The target is a DUF4939 domain-containing protein from Pleosporales.

Target sequence: MSDTPMNTPNETSSSRTKVARPDLFHGDRHKLEDWILQFDLFFRFEDEKVDPTNRGLLMASYMRGTAATWIKPYLNKYMDDNDDDDDVKRMFEDHPTFKDKLRQQL

Starting nanobody, numbered sequentially along the chain: QVKLEESGGGLVQAGGSLRLSCAASGSDITSMMFGWFRQAPGKEREFVADIVEIAPVTYYADSVKGRFTIYRDNYKNTVYLQMNSLKPEDTAVYYCNAYDLRTGEEYWGQGTQVTVSS

In silico complex, binder last:
């Protein structure tokens, strides 16, 4: 076959994981949009890897410093099985909402 | 207080396999992101693999893709790095890293030496 797929044969499985590890985000507003873009590109190219409702949690996992301090109370509330806050649930499970919250608060 | 204890390092011939273990104690690891990093003499510490259980997703450095596998055993509170088809360039001290999403705290293990001879 003359047509080599964009996924090379030696990386068929690894092409689904070829997107580089996202940068850690420490809360620098100047870097926010580039950092969001890293994840949006990952979600576009690796669409089947992450359930859309888990995109916020994935991004939160790469937050550090002041970004981590800001999101921690929301994370704790979301991860508490006995706390059913619909706004917090939507924040993490609706990706456009998560990104809007980042832009407003950081 | 989370403590990370690495084990499984050693001397192995090129083409061989090792499994590194990182046992975590002192907290529930389900809200933690785990990773393996390595540092060869005279070089900066570099990323090898991580696992974000709550997403869930794994990432690998290009140099180890297809040869290394990261996985968790939540019953044992342990994260593993299975290393196959080892090369001399994999020689390094391997460090386990954990980040607790609930507390914002980061932990490092003491490191375990992996030496791959030709």
């Amino acid at each position: 076959m003359s047509d080599t797929p964009m996924n090379t044969p030696n990386e068929t499985s690894s092409s689904r994981t070829k997107v580089a590890r996202p940068d850690l985000f420490h809360g620098d507003r100047h870097k926010l949009e580039d950092w969001i873009l890293q994840f949006d590109l990952f979600f576009r190219f690796e669409d089947e890897k992450v359930d859309p409702t888990n995109r916020g949690l994935l991004m939160a996992s790469y937050m550090r410093g002041t970004a981590a301090t800001w999101i921690k109370p929301y994370l704790n509330k979301y991860m508490d099985d006995n706390d059913d806050d619909d706004d917090v649930k939507r924040m993490f499970e609706d990706h456009p909402t998560f990104k809007d919250k980042l832009r407003q608060q950081l | 207080q989370v403590k990370l204890e690495e084990s499984g390092g050693g001397l192995v011939q090129a083409g061989g396999s090792l499994r590194l273990s990182c046992a975590a104690s002192g907290s529930d690891i389900t809200s933690m992101m785990f990773g393996w990093f390595r540092q060869a003499p005279g070089k900066e510490r570099e990323f090898v693999a991580d696992i974000v259980e709550i997403a869930p997703v794994t990432y690998y450095a290009d140099s180890v893709k297809g040869r290394f596998t990261i996985y968790r055993d939540n019953y044992k509170n342990t994260v593993y790095l299975q290393m196959n088809s080892l090369k001399p360039e994999d020689t390094a001290v391997y460090y386990c890293n954990a980040y607790d999403l609930r507390t914002g705290e980061e932990y490092w293990g003491q490191g375990t030496q992996v030496t791959v001879s030709s």

All structures and binding effects described here are computed, and none has been measured.

## Step 1: A55R+V57L

Both replacements fall in the binder's CDR2. A55 and V57 rest against target L58, and the backbone of A55 hydrogen-bonds to target N54.

The pair is predicted to be very damaging, and no reliable complex emerges. A long, charged arginine may sit badly beside a leucine, though its effect cannot be separated from that of V57L. The starting sequence remains the working design.

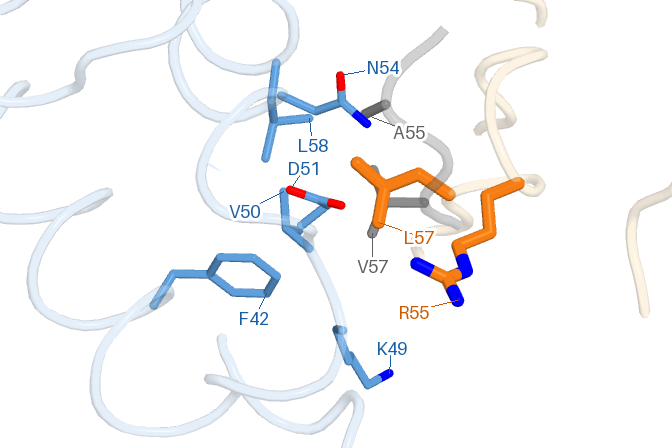
A55R+V57L overlaid on the earlier pose near target N54 and L58, with old side chains gray, new ones orange and target residues blue. Dashes in these pictures mark polar contacts in a single prediction; the text counts only contacts that most of the models share.

## Step 2: A55I+V57Y+T103S

The same two neighbors of target L58 change, along with T103 in CDR3, which only grazes target K72.

This variant is predicted to bind more tightly and becomes the working design. I55 trades the backbone hydrogen bond for packing against target N54, L57 and L58. Y57 covers target F42, V50 and L58 and hydrogen-bonds to Y62, while the S103 backbone bonds to K72. Binder Y59 and K65 also reach target E46, although V52 and Y59 shed some packing. Fuller coverage of the hydrophobic patch is the likeliest explanation.

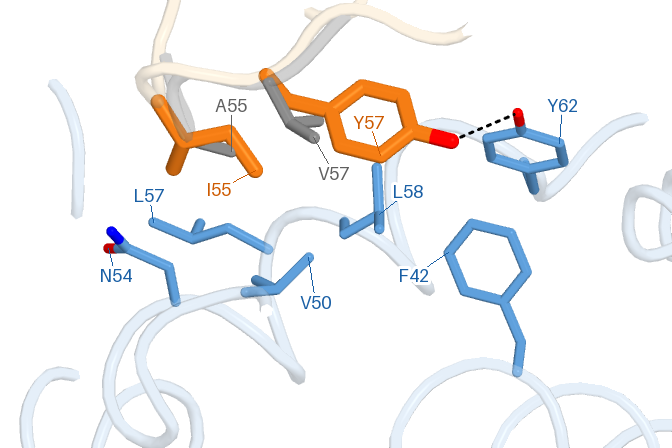
V57Y and A55I among target F42, V50, N54, L57, L58 and Y62, with the old binder overlaid on the new pose.

## Step 3: M33L+Y99F+G104A

M33 in CDR1 lies against target S61 and Y62. In CDR3, Y99 packs against target R64 and G104 skims K72.

The set is predicted to be tolerated, with binding essentially unchanged, and is not carried forward. L33 and F99 keep the same partners, so the tyrosine hydroxyl seems dispensable. A104 reaches target A68, but S103 loses its bond to K72, and the two effects may cancel.

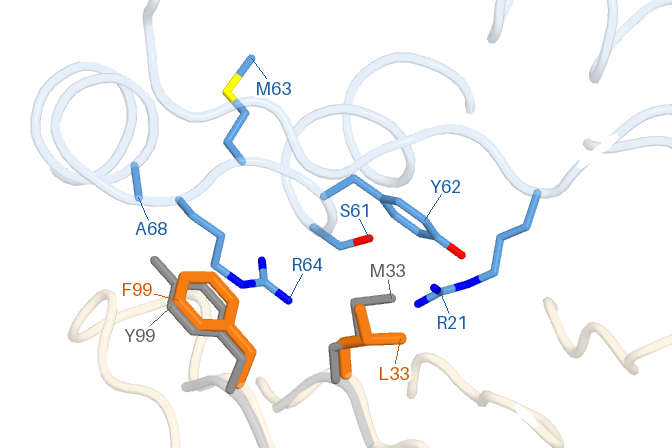
M33L and Y99F beside target S61, Y62 and R64.

## Step 4: V52I+Y59R+G104H

In CDR2, V52 touches target S61 and Y59 lies against R21, F42 and E46. Binder G104 has only a glancing contact with target K72.

The result is a large predicted loss, with no dependable pose, and the working design stands. Y59R is a plausible culprit, since it removes a well-packed ring and puts positive charge near target R21, but the other two replacements add bulk and could contribute.

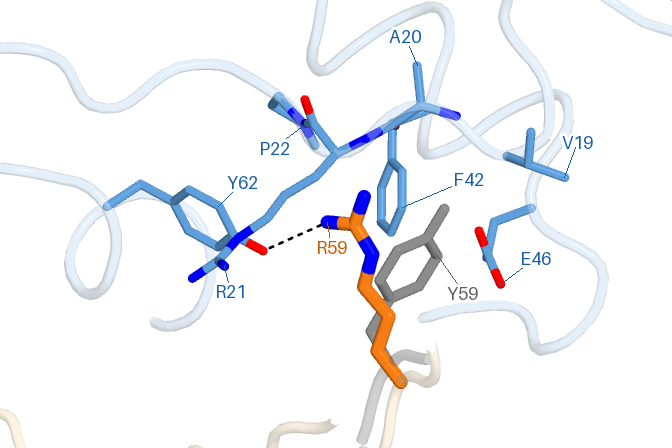
Y59R near target R21, F42 and E46.

## Step 5: S31K+M33L+Y99L

Binder S31 in CDR1 brushes target M79, M33 meets S61 and Y62, and Y99 lies along R64.

Together these are predicted to weaken binding severely and are dropped. No trustworthy complex is available to inspect. M33L was part of a tolerated set in step 3, so suspicion falls on the new lysine or the missing ring at 99.

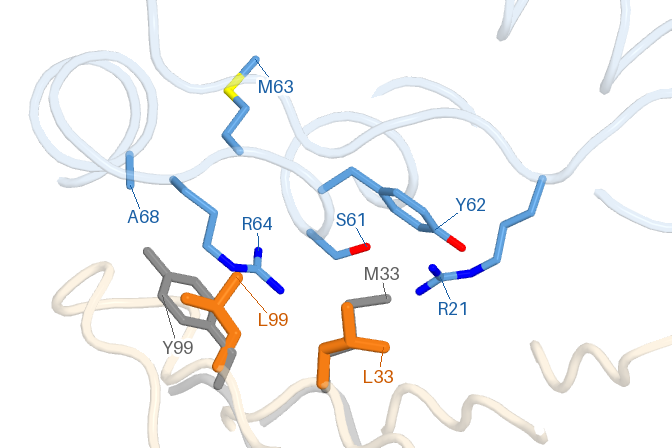
Y99L and M33L near target S61, Y62 and R64.

## Step 6: D50T+S103G

D50 in CDR2 forms a salt bridge with target R21 and a hydrogen bond with Y62. The backbone of binder S103 bonds to target K72.

The variant is predicted to bind far more weakly and is set aside. T50 holds no stable contact and G103 scarcely reaches K72. Binder V52, Y57 and R102 each lose an interaction too. Since the K72 bond vanished at no net cost in step 3, the missing carboxylate is the more probable cause.

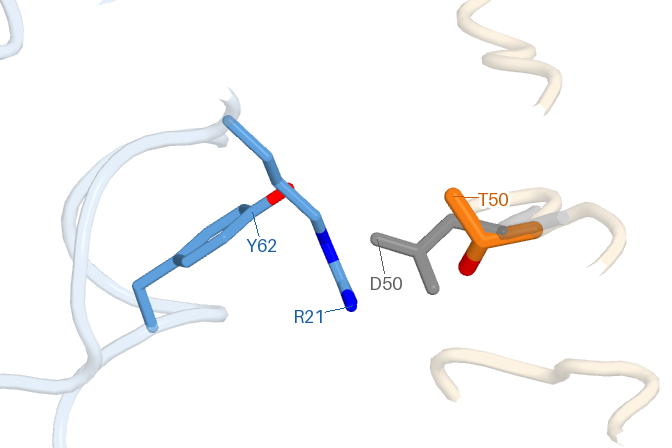
D50T beside target R21 and Y62.

## Step 7: D50Y+Y57R+Y99R

Binder D50 engages target R21 and Y62, Y57 covers the patch around F42 and L58, and Y99 rests on R64.

A heavy loss is predicted, and the complex cannot be modelled with confidence. The set removes the R21 salt bridge, takes a ring off a hydrophobic surface and places an arginine by target R64. Any of these could be responsible, and none is kept.

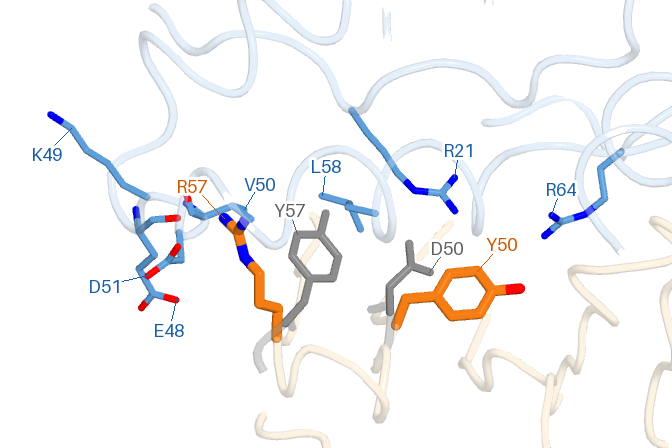
Y57R and D50Y overlaid on the earlier pose near target R21, V50 and L58.

## Step 8: Y57R+Y59T

Both CDR2 tyrosines touch target F42. Y57 also meets target V50, L58 and Y62, and Y59 meets R21 and E46.

Replacing them is predicted to be highly damaging, so both stay. R57 forms salt bridges with target E46 and E48 but gives up L58 and Y62, and T59 retains only R21. Exposed salt bridges compete with water and apparently cannot repay the loss of two packed rings.

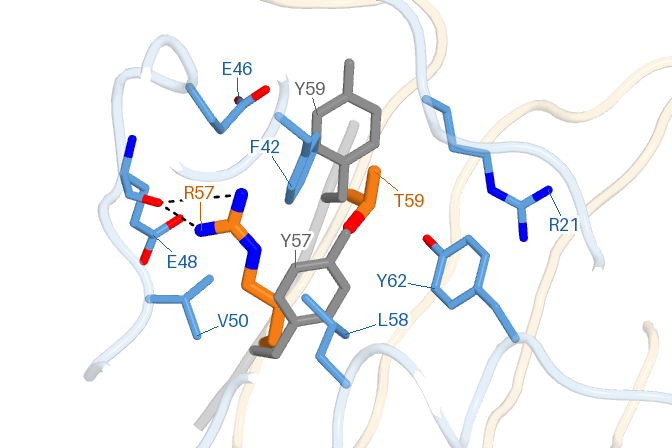
Y57R and Y59T among target R21, F42, E46, E48 and L58.

## Step 9: D50F+Y59F+S103D

Binder D50 and Y59 both contact target R21, by charge and by packing respectively, while S103 bonds through its backbone to K72.

Binding is predicted to weaken sharply, with no credible pose, and the working design is retained. As in steps 6 and 7, the aspartate at 50 is gone, which may be explanation enough. Little can be concluded about Y59F or S103D.

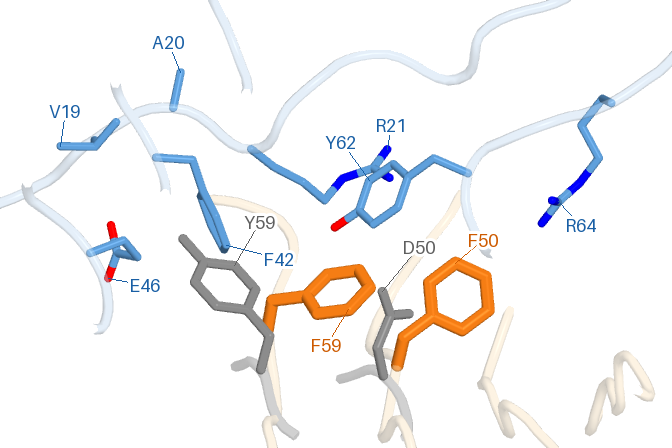
Y59F and D50F near target R21, F42, E46 and Y62.

## Step 10: D50L+L101F+R102Y

Binder D50 pairs with target R21. In CDR3, L101 touches target S61, and R102 both packs against and hydrogen-bonds to N76 and M79.

This combination also gives a large predicted loss and is discarded. Its binding geometry is uncertain. Leucine is close to aspartate in size but cannot pair with arginine, consistent with a need for charge at 50, although the two new rings may add to the cost.

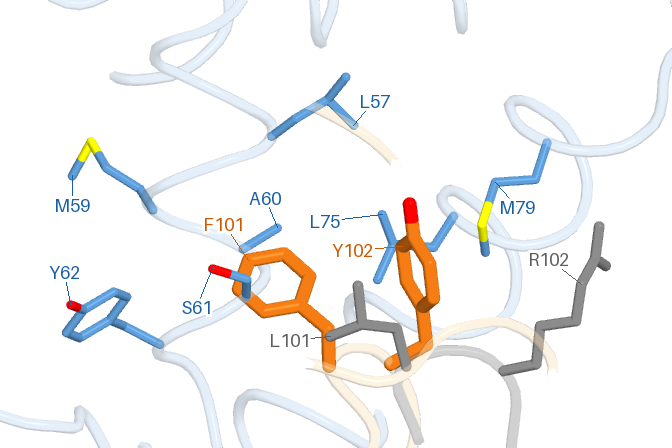
R102Y and L101F overlaid on the earlier pose near target S61, L75 and M79.

## Step 11: I55V+Y99Q+L101F

Binder I55 sits against target N54, L57 and L58, Y99 against R64, and L101 against S61.

The variant is predicted to bind much more weakly and is not adopted. V55 and F101 keep the same partners, and Q99 swaps packing for a hydrogen bond to R64. Binder R102 loses much of its hold on target N76 and M79, suggesting that the bulkier F101 or the loss of the ring at 99 shifts CDR3.

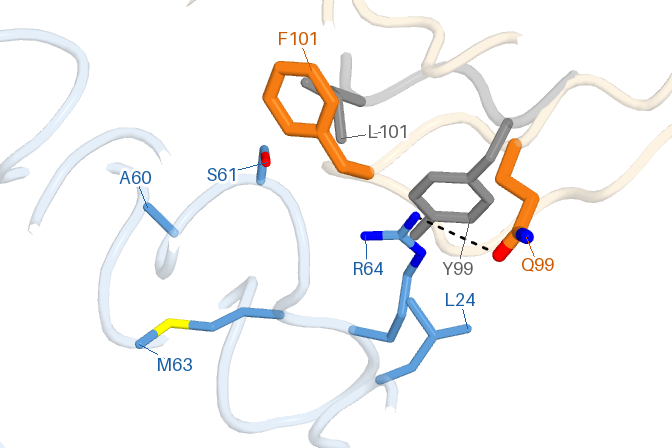
L101F and Y99Q near target S61 and R64, with the old binder overlaid on the new pose.

## Step 12: I54L+Y99F+G104A

I54 in CDR2 spans target L57 and M79. Binder Y99 contacts target R64, and G104 lies just within reach of K72.

These replacements are predicted to be advantageous, and all enter the working design. L54 and F99 keep their partners, and A104 meets target A68 as the S103 bond to K72 disappears. Binder Y59 gains a hydrogen bond to the target V19 backbone, and L101 reaches L75. Step 3 had the same CDR3 pair with M33L instead, which hints that leucine's shape at 54 helps, without proving it.

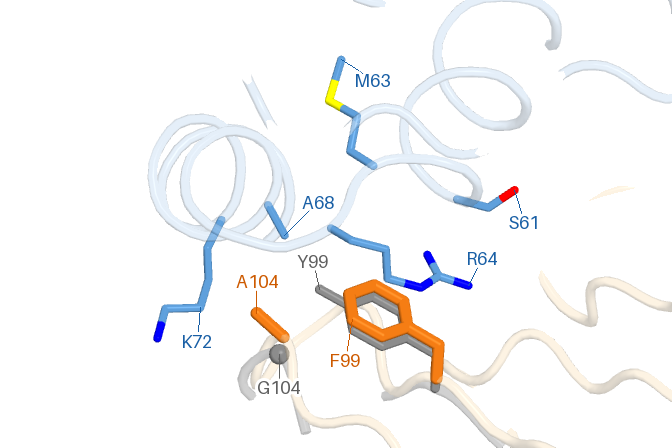
Y99F and G104A beside target R64, A68 and K72.

## Step 13: V52L+I55P+R102H

Binder V52 contacts target S61, I55 covers N54, L57 and L58, and R102 holds N76 and M79.

The prediction is a large loss, leaving the working design as it is. All three new residues keep their predecessors' partners, so the contacts do not explain the result. Proline might strain CDR2, or histidine might substitute poorly for the long, charged arginine.

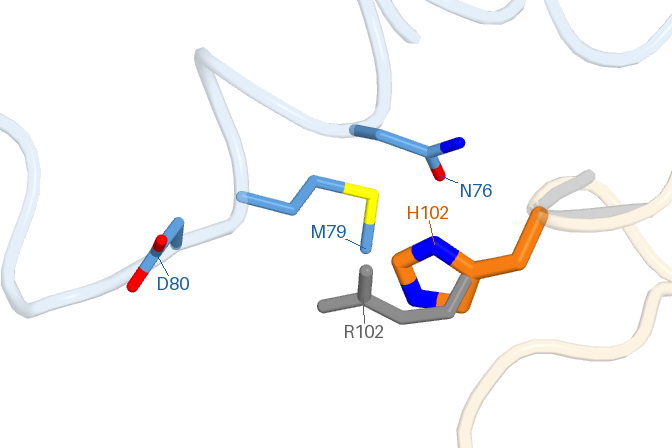
R102H beside target N76, M79 and D80.

## Step 14: M33L+V52L

Binder M33 and V52 both touch target S61, and M33 also meets Y62.

The pair is predicted to strengthen binding and is carried forward. L33 preserves both contacts, L52 extends to target L58, and binder E106 gains a salt bridge with target R64. The leucines probably fill this surface more snugly. V52L's presence here also points to I55P or R102H as the trouble in step 13.

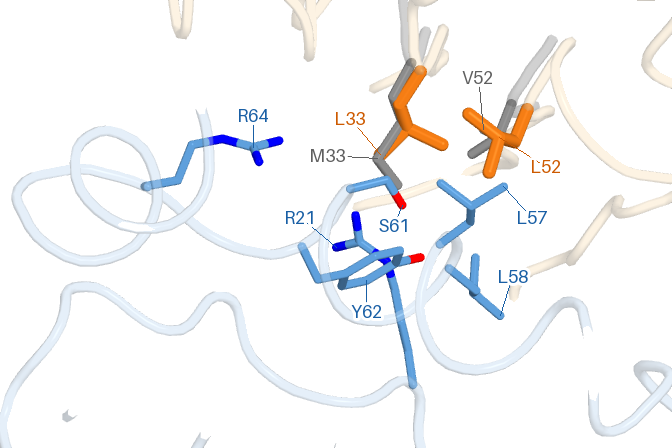
M33L and V52L against target L58, S61 and Y62.

## Step 15: L33R+F99M

Binder L33 rests on target S61 and Y62, and F99 on R64 and A68.

This pair is predicted to be strongly damaging and is rejected. R33 keeps the packing but brings its positive charge close to target R21 and R64, so repulsion is a likely cause. M99 also loses A68, and binder D50 loses its hydrogen bond to target Y62.

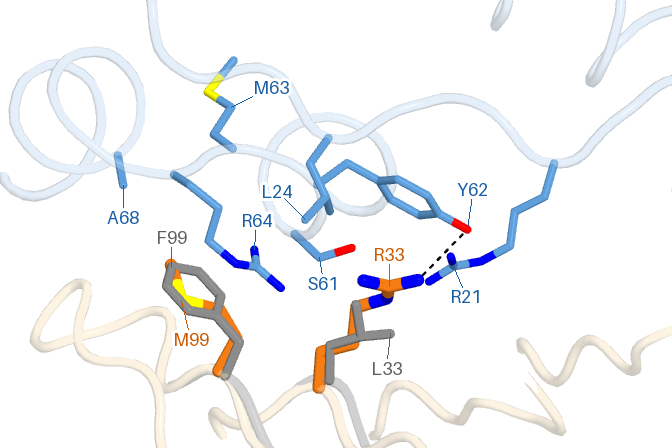
L33R and F99M among target R21, S61, Y62, R64 and A68.

## Step 16: Y57W+L101Y

Binder Y57 packs against target F42 and L58 and hydrogen-bonds to Y62. Binder L101 lies between target S61 and L75.

Much weaker binding is predicted, and neither replacement is kept. W57 reaches target V50 but loses the Y62 bond, and Y101 loses S61. The salt bridges from binder K65 to target E46 and from binder E106 to target R64 also disappear, as though the larger rings nudge the nanobody out of register.

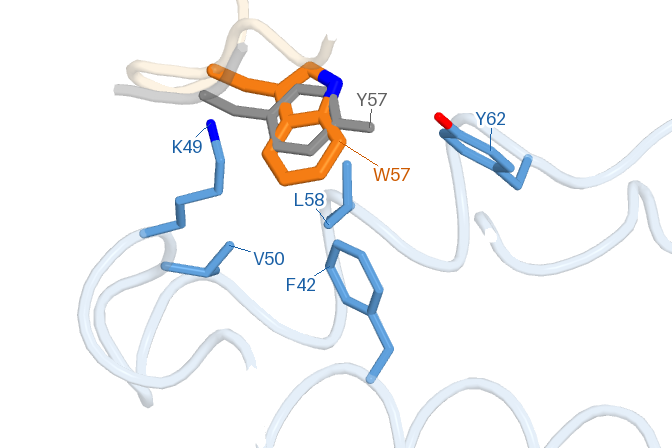
Y57W near target F42, V50, L58 and Y62.

## What the target wants

The best design comes from step 14. It carries M33L+V52L+I54L+A55I+V57Y+Y99F+T103S+G104A and is predicted to bind far more tightly than the start, with a confidently modelled interface.

Final sequence: QVKLEESGGGLVQAGGSLRLSCAASGSDITSMLFGWFRQAPGKEREFVADILELIPYTYYADSVKGRFTIYRDNYKNTVYLQMNSLKPEDTAVYYCNAFDLRSAEEYWGQGTQVTVSS

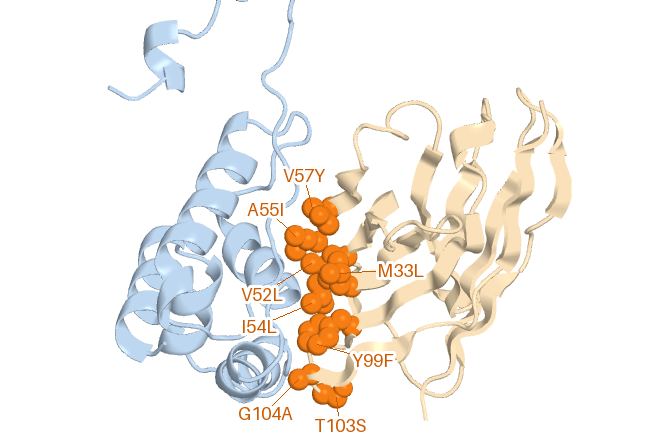
The final complex, with the target pale blue, the binder pale orange and side chains that differ from the start as orange spheres.

The predictions favor an interface carried mainly by CDR2. Binder D50 supplies an acid for target R21 and a hydrogen bond to Y62, and every variant lacking it shows a large predicted loss. Tyrosines at 57 and 59 combine packing on target F42 with hydrogen bonds. Medium-sized aliphatic residues, leucine at 33, 52 and 54 and isoleucine at 55, cover the target surface around L57, L58 and S61.

In CDR3, the predictions favor an aromatic ring at 99 against target R64, leucine at 101 by S61 and L75, arginine at 102 for N76 and M79, and alanine at 104 against A68. Binder K65 and E106 add salt bridges to target E46 and R64.

They argue against new positive charge near target R21 and R64, arginine on the hydrophobic patch, proline at 55, and larger rings at 57 or 101. Because replacements always came in groups, these preferences for single positions remain inferences.